The target is a bacterial DUF1844 domain-containing protein.

Target sequence: MEEKLEDKELFKIMFMQLIYTLQNAAVMQLGKVMNPMTNKIEKNLEQAKGTIEMLRMLKAKTAGNLEKQEQEMLDQVVLMLQLNYADEVARDKKNAELKPEVKKEEEKK

Starting nanobody, numbered sequentially along the chain: QVQLQESGGGLVQAGGSLRLSCAASGNTSSINSVGWYRQAPGKEREFVAAITWRGITKYADSVKGRFTISRDNAKNTVYLQMNSLKPEDTAVYYCASGLNGYWGQGTQVTVSS

Folding the sequences together gives this model.
């Protein structure tokens, strides 16, 4: 099927929506926002790492085939998720050293 | 909703220093990381530096050793100390919330030779 100008713009929008969807999943898995389906913070760093690796895979498989806006978005999303993952790993190491019962309100404000 | 406000830009001679500030207001409890980006006329926007809530930092290679990012969580403010400035650093500098897509309006930095 021949690619048309309308398809190129549509596919760019769809690609960026896919990246947003994966970003949002990782943000929830990092514990940064509440899961709207459960109304709970559902932090899971193993799942977050997996979602970030999926984004890294997309970056690798699309190399040389993205428009500038798509490439910039994907690069920024991967970078910032990786940094925040490292931040959450550091938080968990500190909490393990302090024992879980040290603070009566472990939930965020 | 989060609002980001940059300040501290200006005109400076090469070799000089500036300190940029990014002040956050609104629902700031959702901000865990802040990044600085810059865009020179006719160029693509590029990453400069980022800092997480706990102080993990990352720098673009072009600014390592010259720029330092820091934060004051009590003031909800992130700083970019820019030393040994070069004409190539001339750009509009933007701060952005790293996970939420909020951007400031930008502040102009001009480095004259």
């Amino acid at each position: 099927m021949e690619e048309k100008l309308e398809d190129k713009e549509l596919f760019k929008i769809m690609f960026m929506q896919l990246i947003y969807t994966l970003q949002n999943a990782a943000v929830m898995q990092l514990g940064k926002v509440m899961n709207p389906m459960t109304n709970k913070i559902e932090k899971n760093l193993e799942q977050a790492k997996g979602t970030i690796e999926m984004l890294r895979m997309l970056k690798a498989k699309t190399a040389g085939n993205l428009e500038k806006q798509e490439q910039e978005m994907l690069d920024q999303v991967v970078l910032m998720l990786q940094l925040n993952y490292a931040d959450e790993v550091a938080r968990d190491k500190k909490n393990a050293e302090l024992k879980p019962e040290v603070k009566k309100e472990e939930e965020k404000k | 909703q989060v609002q980001l406000q940059e300040s501290g830009g200006g005109l400076v001679q090469a070799g000089g220093s500036l300190r940029l500030s990014c002040a956050a207001s609104g629902n700031t409890s959702s901000i865990n990381s802040v990044g600085w980006y810059r865009q020179a006329p006719g160029k693509e926007r590029e990453f400069v530096a980022a800092i997480t809530w706990r102080g993990i930092t990352k720098y673009a290679d072009s600014v390592k050793g010259r720029f330092t990012i820091s934060r004051d969580n009590a003031k909800n403010t992130v700083y970019l100390q820019m030393n040994s400035l070069k004409p190539e650093d001339t750009a509009v500098y933007y701060c952005a919330s790293g996970l939420n897509g909020y951007w400031g309006q930008g502040t102009q930095v001009t480095v004259s030779s």

All structures and binding outcomes described here are computed predictions, not assay results.

We begin with the binder carrying N32L/R54Y/G55L, which is predicted to underperform the starting design in binding the target. Originally, binder Asn32 rests against target Lys32, binder Arg54 forms a salt bridge with target Asp87, and binder Gly55 grazes that aspartate. The mutant cannot be placed reliably. Losing the charge pair is a plausible cause, though no change is tested alone, and the starting sequence remains the working design.

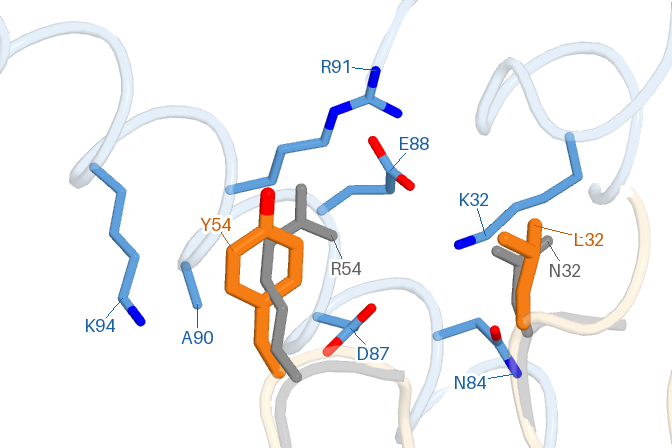
R54Y and N32L near target Lys32, Asp87 and Arg91, with old side chains gray, new ones orange and target residues blue. Here and below, any dashes link polar atoms that lie close in one sampled model; the text goes by what most predictions agree on, which may be fewer bonds.

If we introduce G55R, we see tighter predicted binding. Binder Arg55 has no lasting partner where glycine grazed target Asp87, and binder Asn32 loses its packing against target Lys32. The contacts do not explain the gain, but G55R enters the working design.

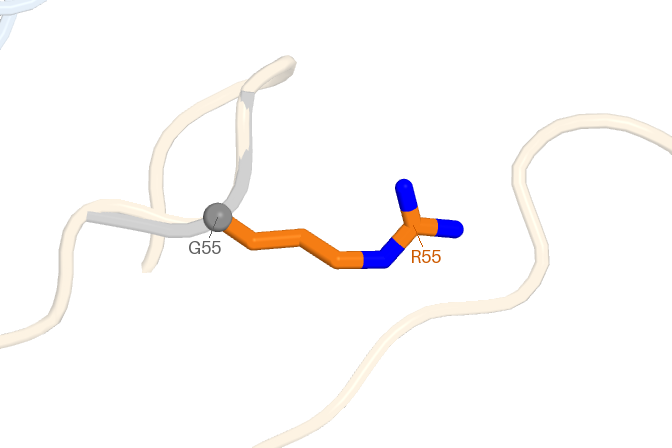
G55R, with no target residue near enough to draw.

The A50G/S97R/G98R mutant's computed affinity sinks far below that of the working design. Beforehand, binder Ala50 lies against target Met80, while binder Ser97 and Gly98 skim target Gln76, Gln23 and Met80. No dependable binding mode emerges afterwards. Removing a small hydrophobic contact while adding two long, charged side chains may be too disruptive in combination.

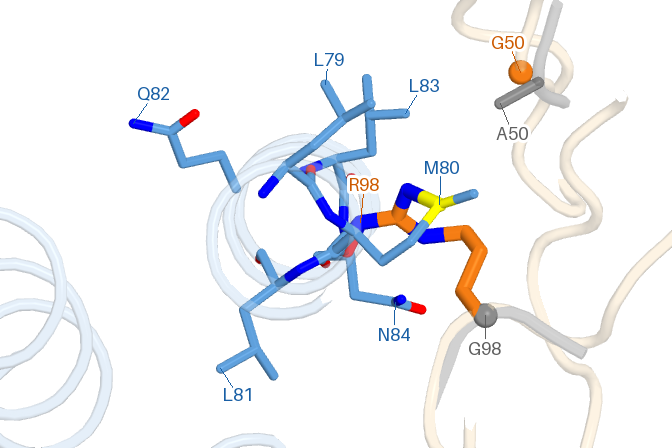
G98R and A50G beside target Leu79, Met80 and Leu83.

Once S97W is made, the binder is expected to grip the target more loosely than the working design does. Binder Ser97 only brushes target Gln76, and tryptophan finds no stable contact, so the large ring apparently adds bulk without adding interface.

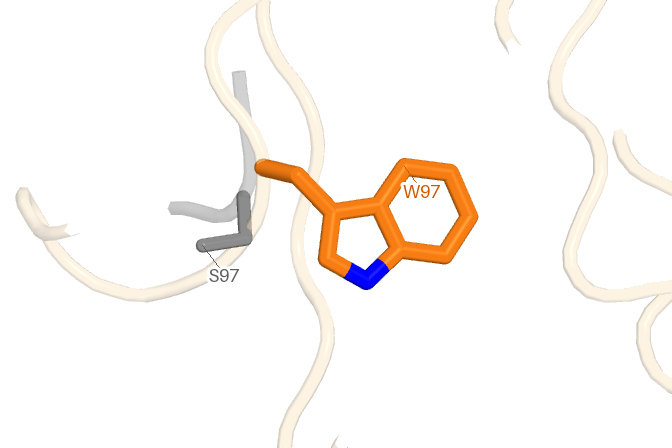
S97W, with no target residue within drawing range.

Next is the binder carrying S33D/V34T/T52R, which falls far short of the working design in predicted binding. The changes replace binder Ser33 and Thr52, which hydrogen-bond to target Asn84 and Asp87 respectively, and binder Val34, which scarcely reaches target Met80. The mutant's position on the target is uncertain, perhaps because both hydrogen-bonding sites are disturbed at once.

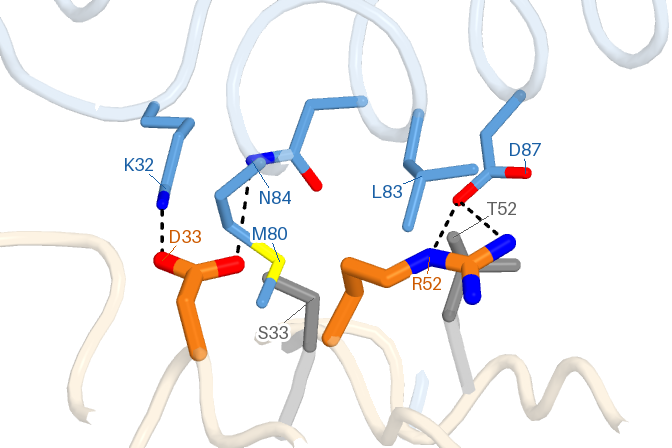
T52R and S33D near target Leu83, Asn84 and Asp87.

Introducing G35M gives looser modelled binding. Binder Met35 packs against target Met80, which glycine hardly reached, but binder Ala50 loses that same methionine and binder Leu99 loses target Leu81. The new side chain seems to displace existing packing.

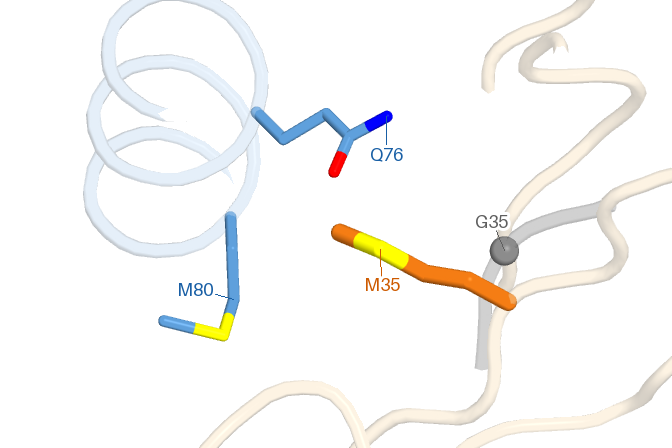
G35M with target Gln76 and Met80.

The predicted affinity of R54S/R55G/I56R drops far below the working design's. Binder Ser54 hydrogen-bonds to target Asp87 but gives up arginine's salt bridge and its packing against target Arg91. Binder Arg56 keeps isoleucine's contacts with target Ala86 and Asp87, adding a hydrogen bond to the former's backbone and a salt bridge to the latter. A relocated charge pair may be a poor substitute, although this mutant also undoes the favorable G55R.

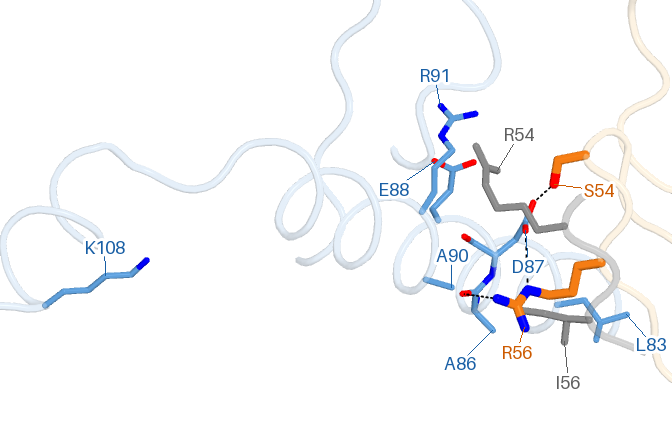
I56R and R54S facing target Ala86, Asp87 and Arg91.

With S33G/T52W in place, the binder is predicted to hold the target far more loosely than the working design does. Both binder hydroxyls go: that of Ser33, bonded to target Asn84, and that of Thr52, bonded to target Asp87. No trustworthy complex results. Tryptophan may also be too large for the space threonine fills against target Leu83.

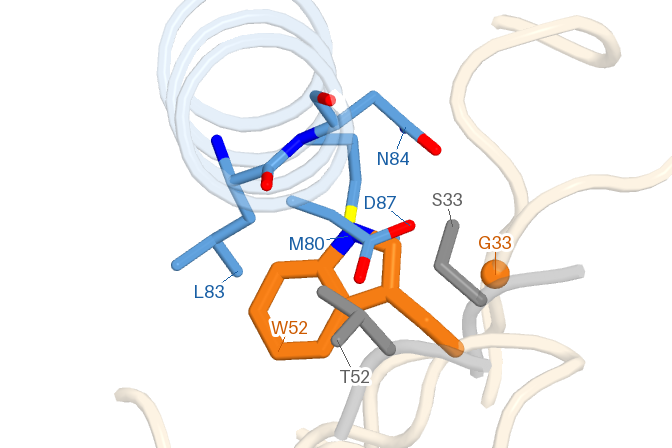
T52W and S33G alongside target Leu83, Asn84 and Asp87.

The binder carrying R54G/I56V/L99F underperforms the working design in computed binding. Binder Gly54 retains only the backbone hydrogen bond to target Asp87, and binder Val56 touches that aspartate but no longer target Ala86. Binder Phe99 keeps most of leucine's packing, exchanging target Lys32 for Gln23. The thinner contact around target Asp87 is a reasonable suspect, though the changes cannot be separated.

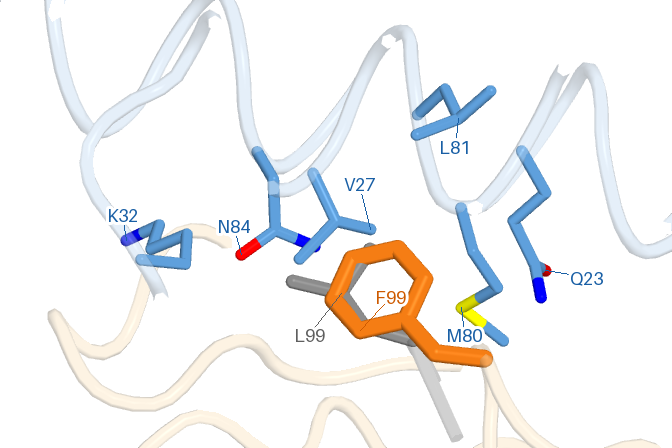
L99F among target Gln23, Val27, Met80 and Leu81.

If we make N32E/G98R, predicted binding tightens. Binder Glu32 turns a marginal contact with target Lys32 into a salt bridge, despite lying near the like charges of target Asp87 and Glu88. Binder Arg98 packs against target Gln76, whereas glycine only skimmed the surface. That glutamine also gains a hydrogen bond from binder Tyr37 and packing from binder Phe47, while binder Leu99 settles against target Gln23. Either change could account for the gain, and both are carried forward.

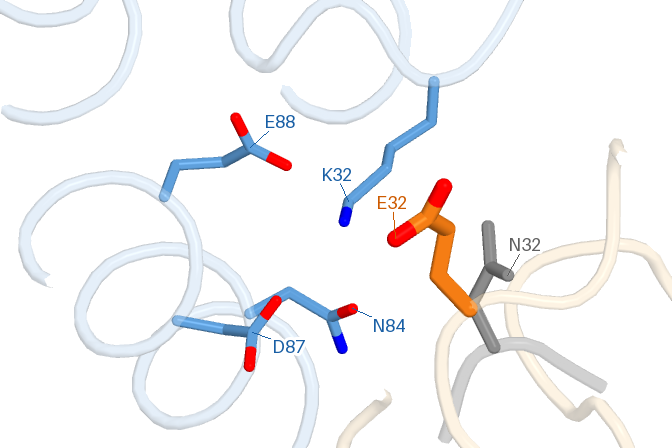
N32E near target Lys32, Asp87 and Glu88.

The N100Q mutant's modelled affinity rises above the working design's. Binder Asn100 just reaches target Val33, and the longer glutamine makes no persistent contact, so the interface offers no clear explanation. The change is kept.

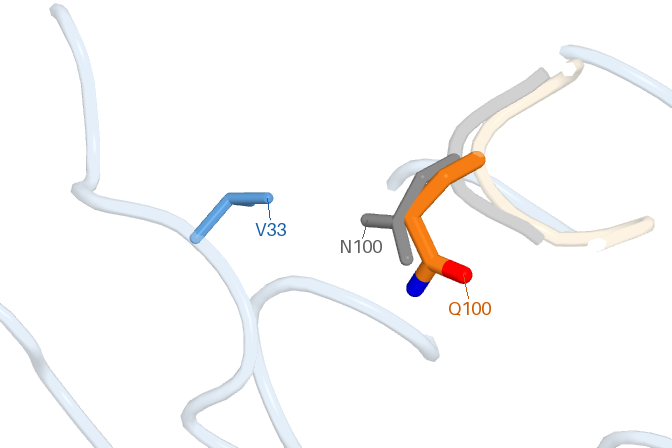
N100Q and target Val33.

Once S33Y is made, the expected grip is far looser than the working design's. Binder Tyr33 trades serine's hydrogen bond to target Asn84 for packing across target Met80, Leu83 and Asn84, and the binder shifts. New contacts appear, including a hydrogen bond from binder Arg98 to target Asn24. However, binder Arg54 loses its salt bridge to target Asp87, binder Tyr37 its hydrogen bond to target Gln76, and binder Ala50 its contact with target Met80. In this background, accommodating the ring seems to cost more than it returns.

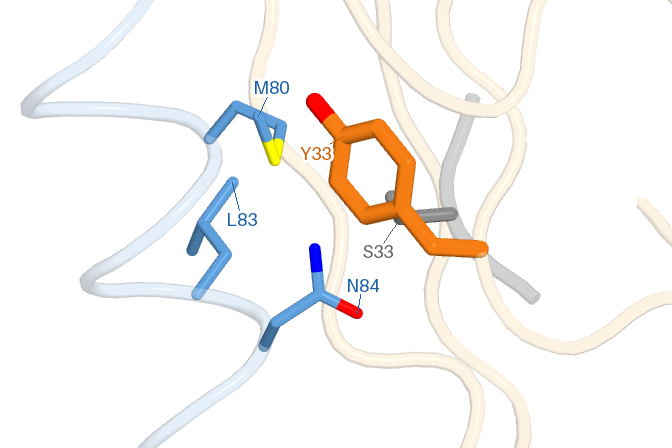
S33Y against target Met80, Leu83 and Asn84.

We turn to the binder carrying R54S/R98G/G101L, which is predicted to bind far less well than the working design. Binder Ser54 hydrogen-bonds to target Asp87 without a salt bridge, and binder Gly98 forfeits arginine's salt bridge to target Glu72 and packing against target Gln76. Binder Tyr37 also lets go of that glutamine, while binder position 101 has no regular partner before or after. Losing two charge pairs plausibly contributes.

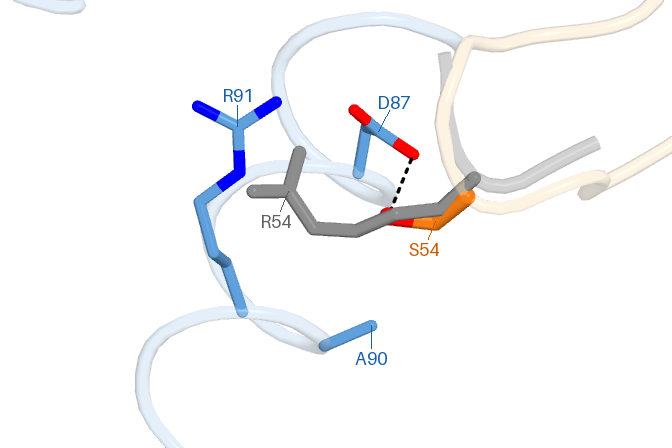
R54S with target Asp87, Ala90 and Arg91.

If we introduce T52V/R54D, computed binding becomes far looser, and no reliable arrangement of the complex emerges. Valine resembles binder Thr52 in shape but lacks the hydroxyl that bonds to target Asp87. Replacing binder Arg54 with aspartate swaps attraction to the same residue for likely repulsion. Either could be responsible.

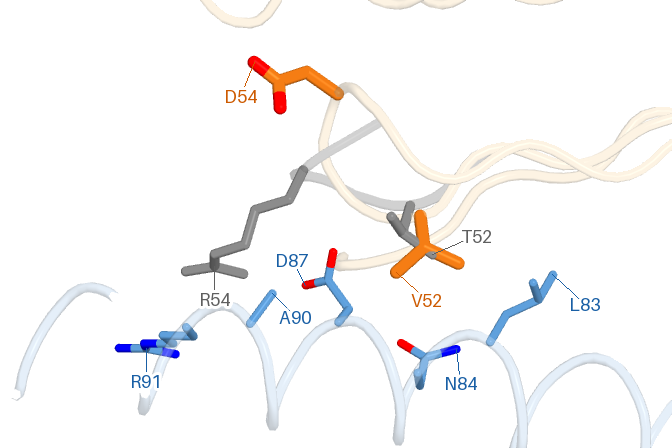
T52V and R54D laid onto the earlier design's pose, near target Leu83, Asp87 and Arg91.

The S33Y/W53R/L99I mutant's predicted affinity climbs above the working design's. Binder Tyr33 again spans target Met80, Leu83 and Asn84, while binder Arg53, like the tryptophan before it, merely grazes target Asp87. Binder Ile99 leaves leucine's site at target Val27, Met80 and Leu81 for target Gln76 and Val77, its backbone bonding to target Gln23. As the binder shifts, its Arg45 backbone bonds to target Gln76 and its Arg98 meets target Gln23, although its Tyr37, Phe47 and Ala50 each lose an interaction. This time, the salt bridge from binder Arg54 to target Asp87 survives. Since S33Y alone fares poorly, one or both companion changes appear to make the ring acceptable, perhaps because isoleucine vacates space around target Met80. All three join the working design.

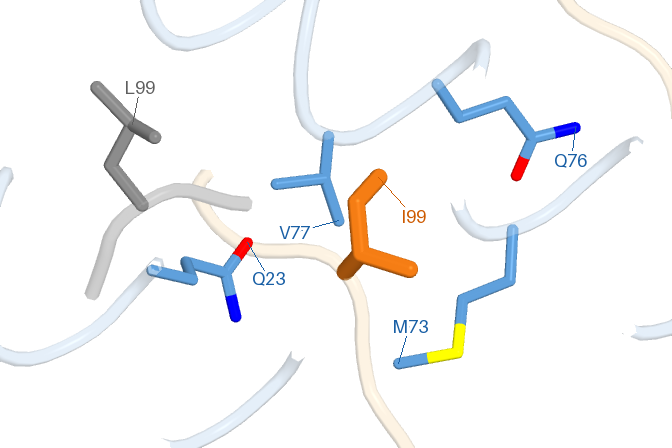
L99I near target Gln23, Gln76 and Val77, with the old binder laid onto the new pose.

Once Y33K is made, the binder is predicted to grip far more loosely than the working design does. The ring of binder Tyr33 covers target Met80, Leu83 and Asn84, and the lysine mutant finds no well-defined placement. A flexible, charged side chain probably suits this largely hydrophobic patch poorly.

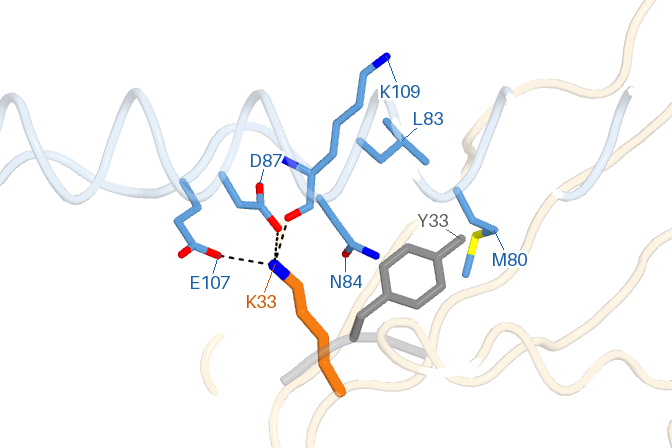
Y33K beside target Met80, Leu83, Asn84 and Asp87.

The best design overall carries N32E/S33Y/W53R/G55R/G98R/L99I/N100Q. It is predicted to bind far better than the starting nanobody, and its interface is modelled with confidence.

Final sequence: QVQLQESGGGLVQAGGSLRLSCAASGNTSSIEYVGWYRQAPGKEREFVAAITRRRITKYADSVKGRFTISRDNAKNTVYLQMNSLKPEDTAVYYCASRIQGYWGQGTQVTVSS

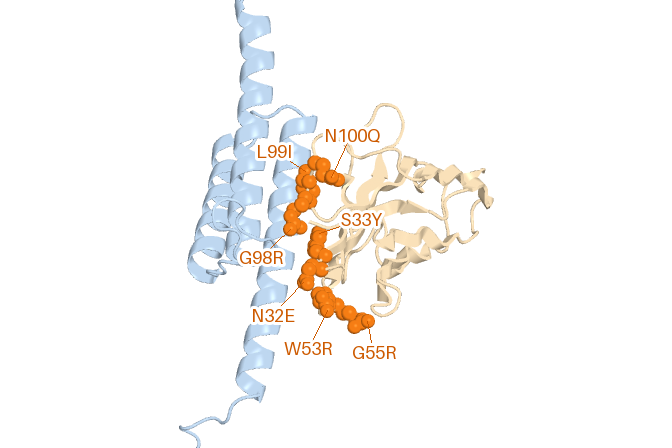
The whole final complex, with the target pale blue, the binder pale orange and side chains that differ from the start as orange spheres.

The predictions favor a binder that follows the target's helical face from Gln76 to Arg91 and anchors on target Asp87. That anchor calls for a small hydroxyl side chain at binder position 52, arginine at 54 for the salt bridge, and packing from Ile56. Every mutant replacing binder Thr52 or Arg54 loses ground, although each also carries other changes. Along the hydrophobic stretch of target Leu79, Met80 and Leu83, the favored cover comes from binder Phe47, Lys58 and Tyr33, the last only when accompanied by W53R/L99I. Binder Tyr37, Ile99 and the Arg45 backbone engage target Gln76. Binder Glu32, opposite target Lys32, is favored together with binder Arg98, which ends up against target Gln23 and Val27. Binder Arg55 and Gln100 help for reasons the contacts do not reveal.

The predictions argue against lysine at binder position 33, methionine at 35, tryptophan at 97, and combinations that strip the polar partners from target Asp87. They favor added bulk only where the surrounding interface can accommodate it.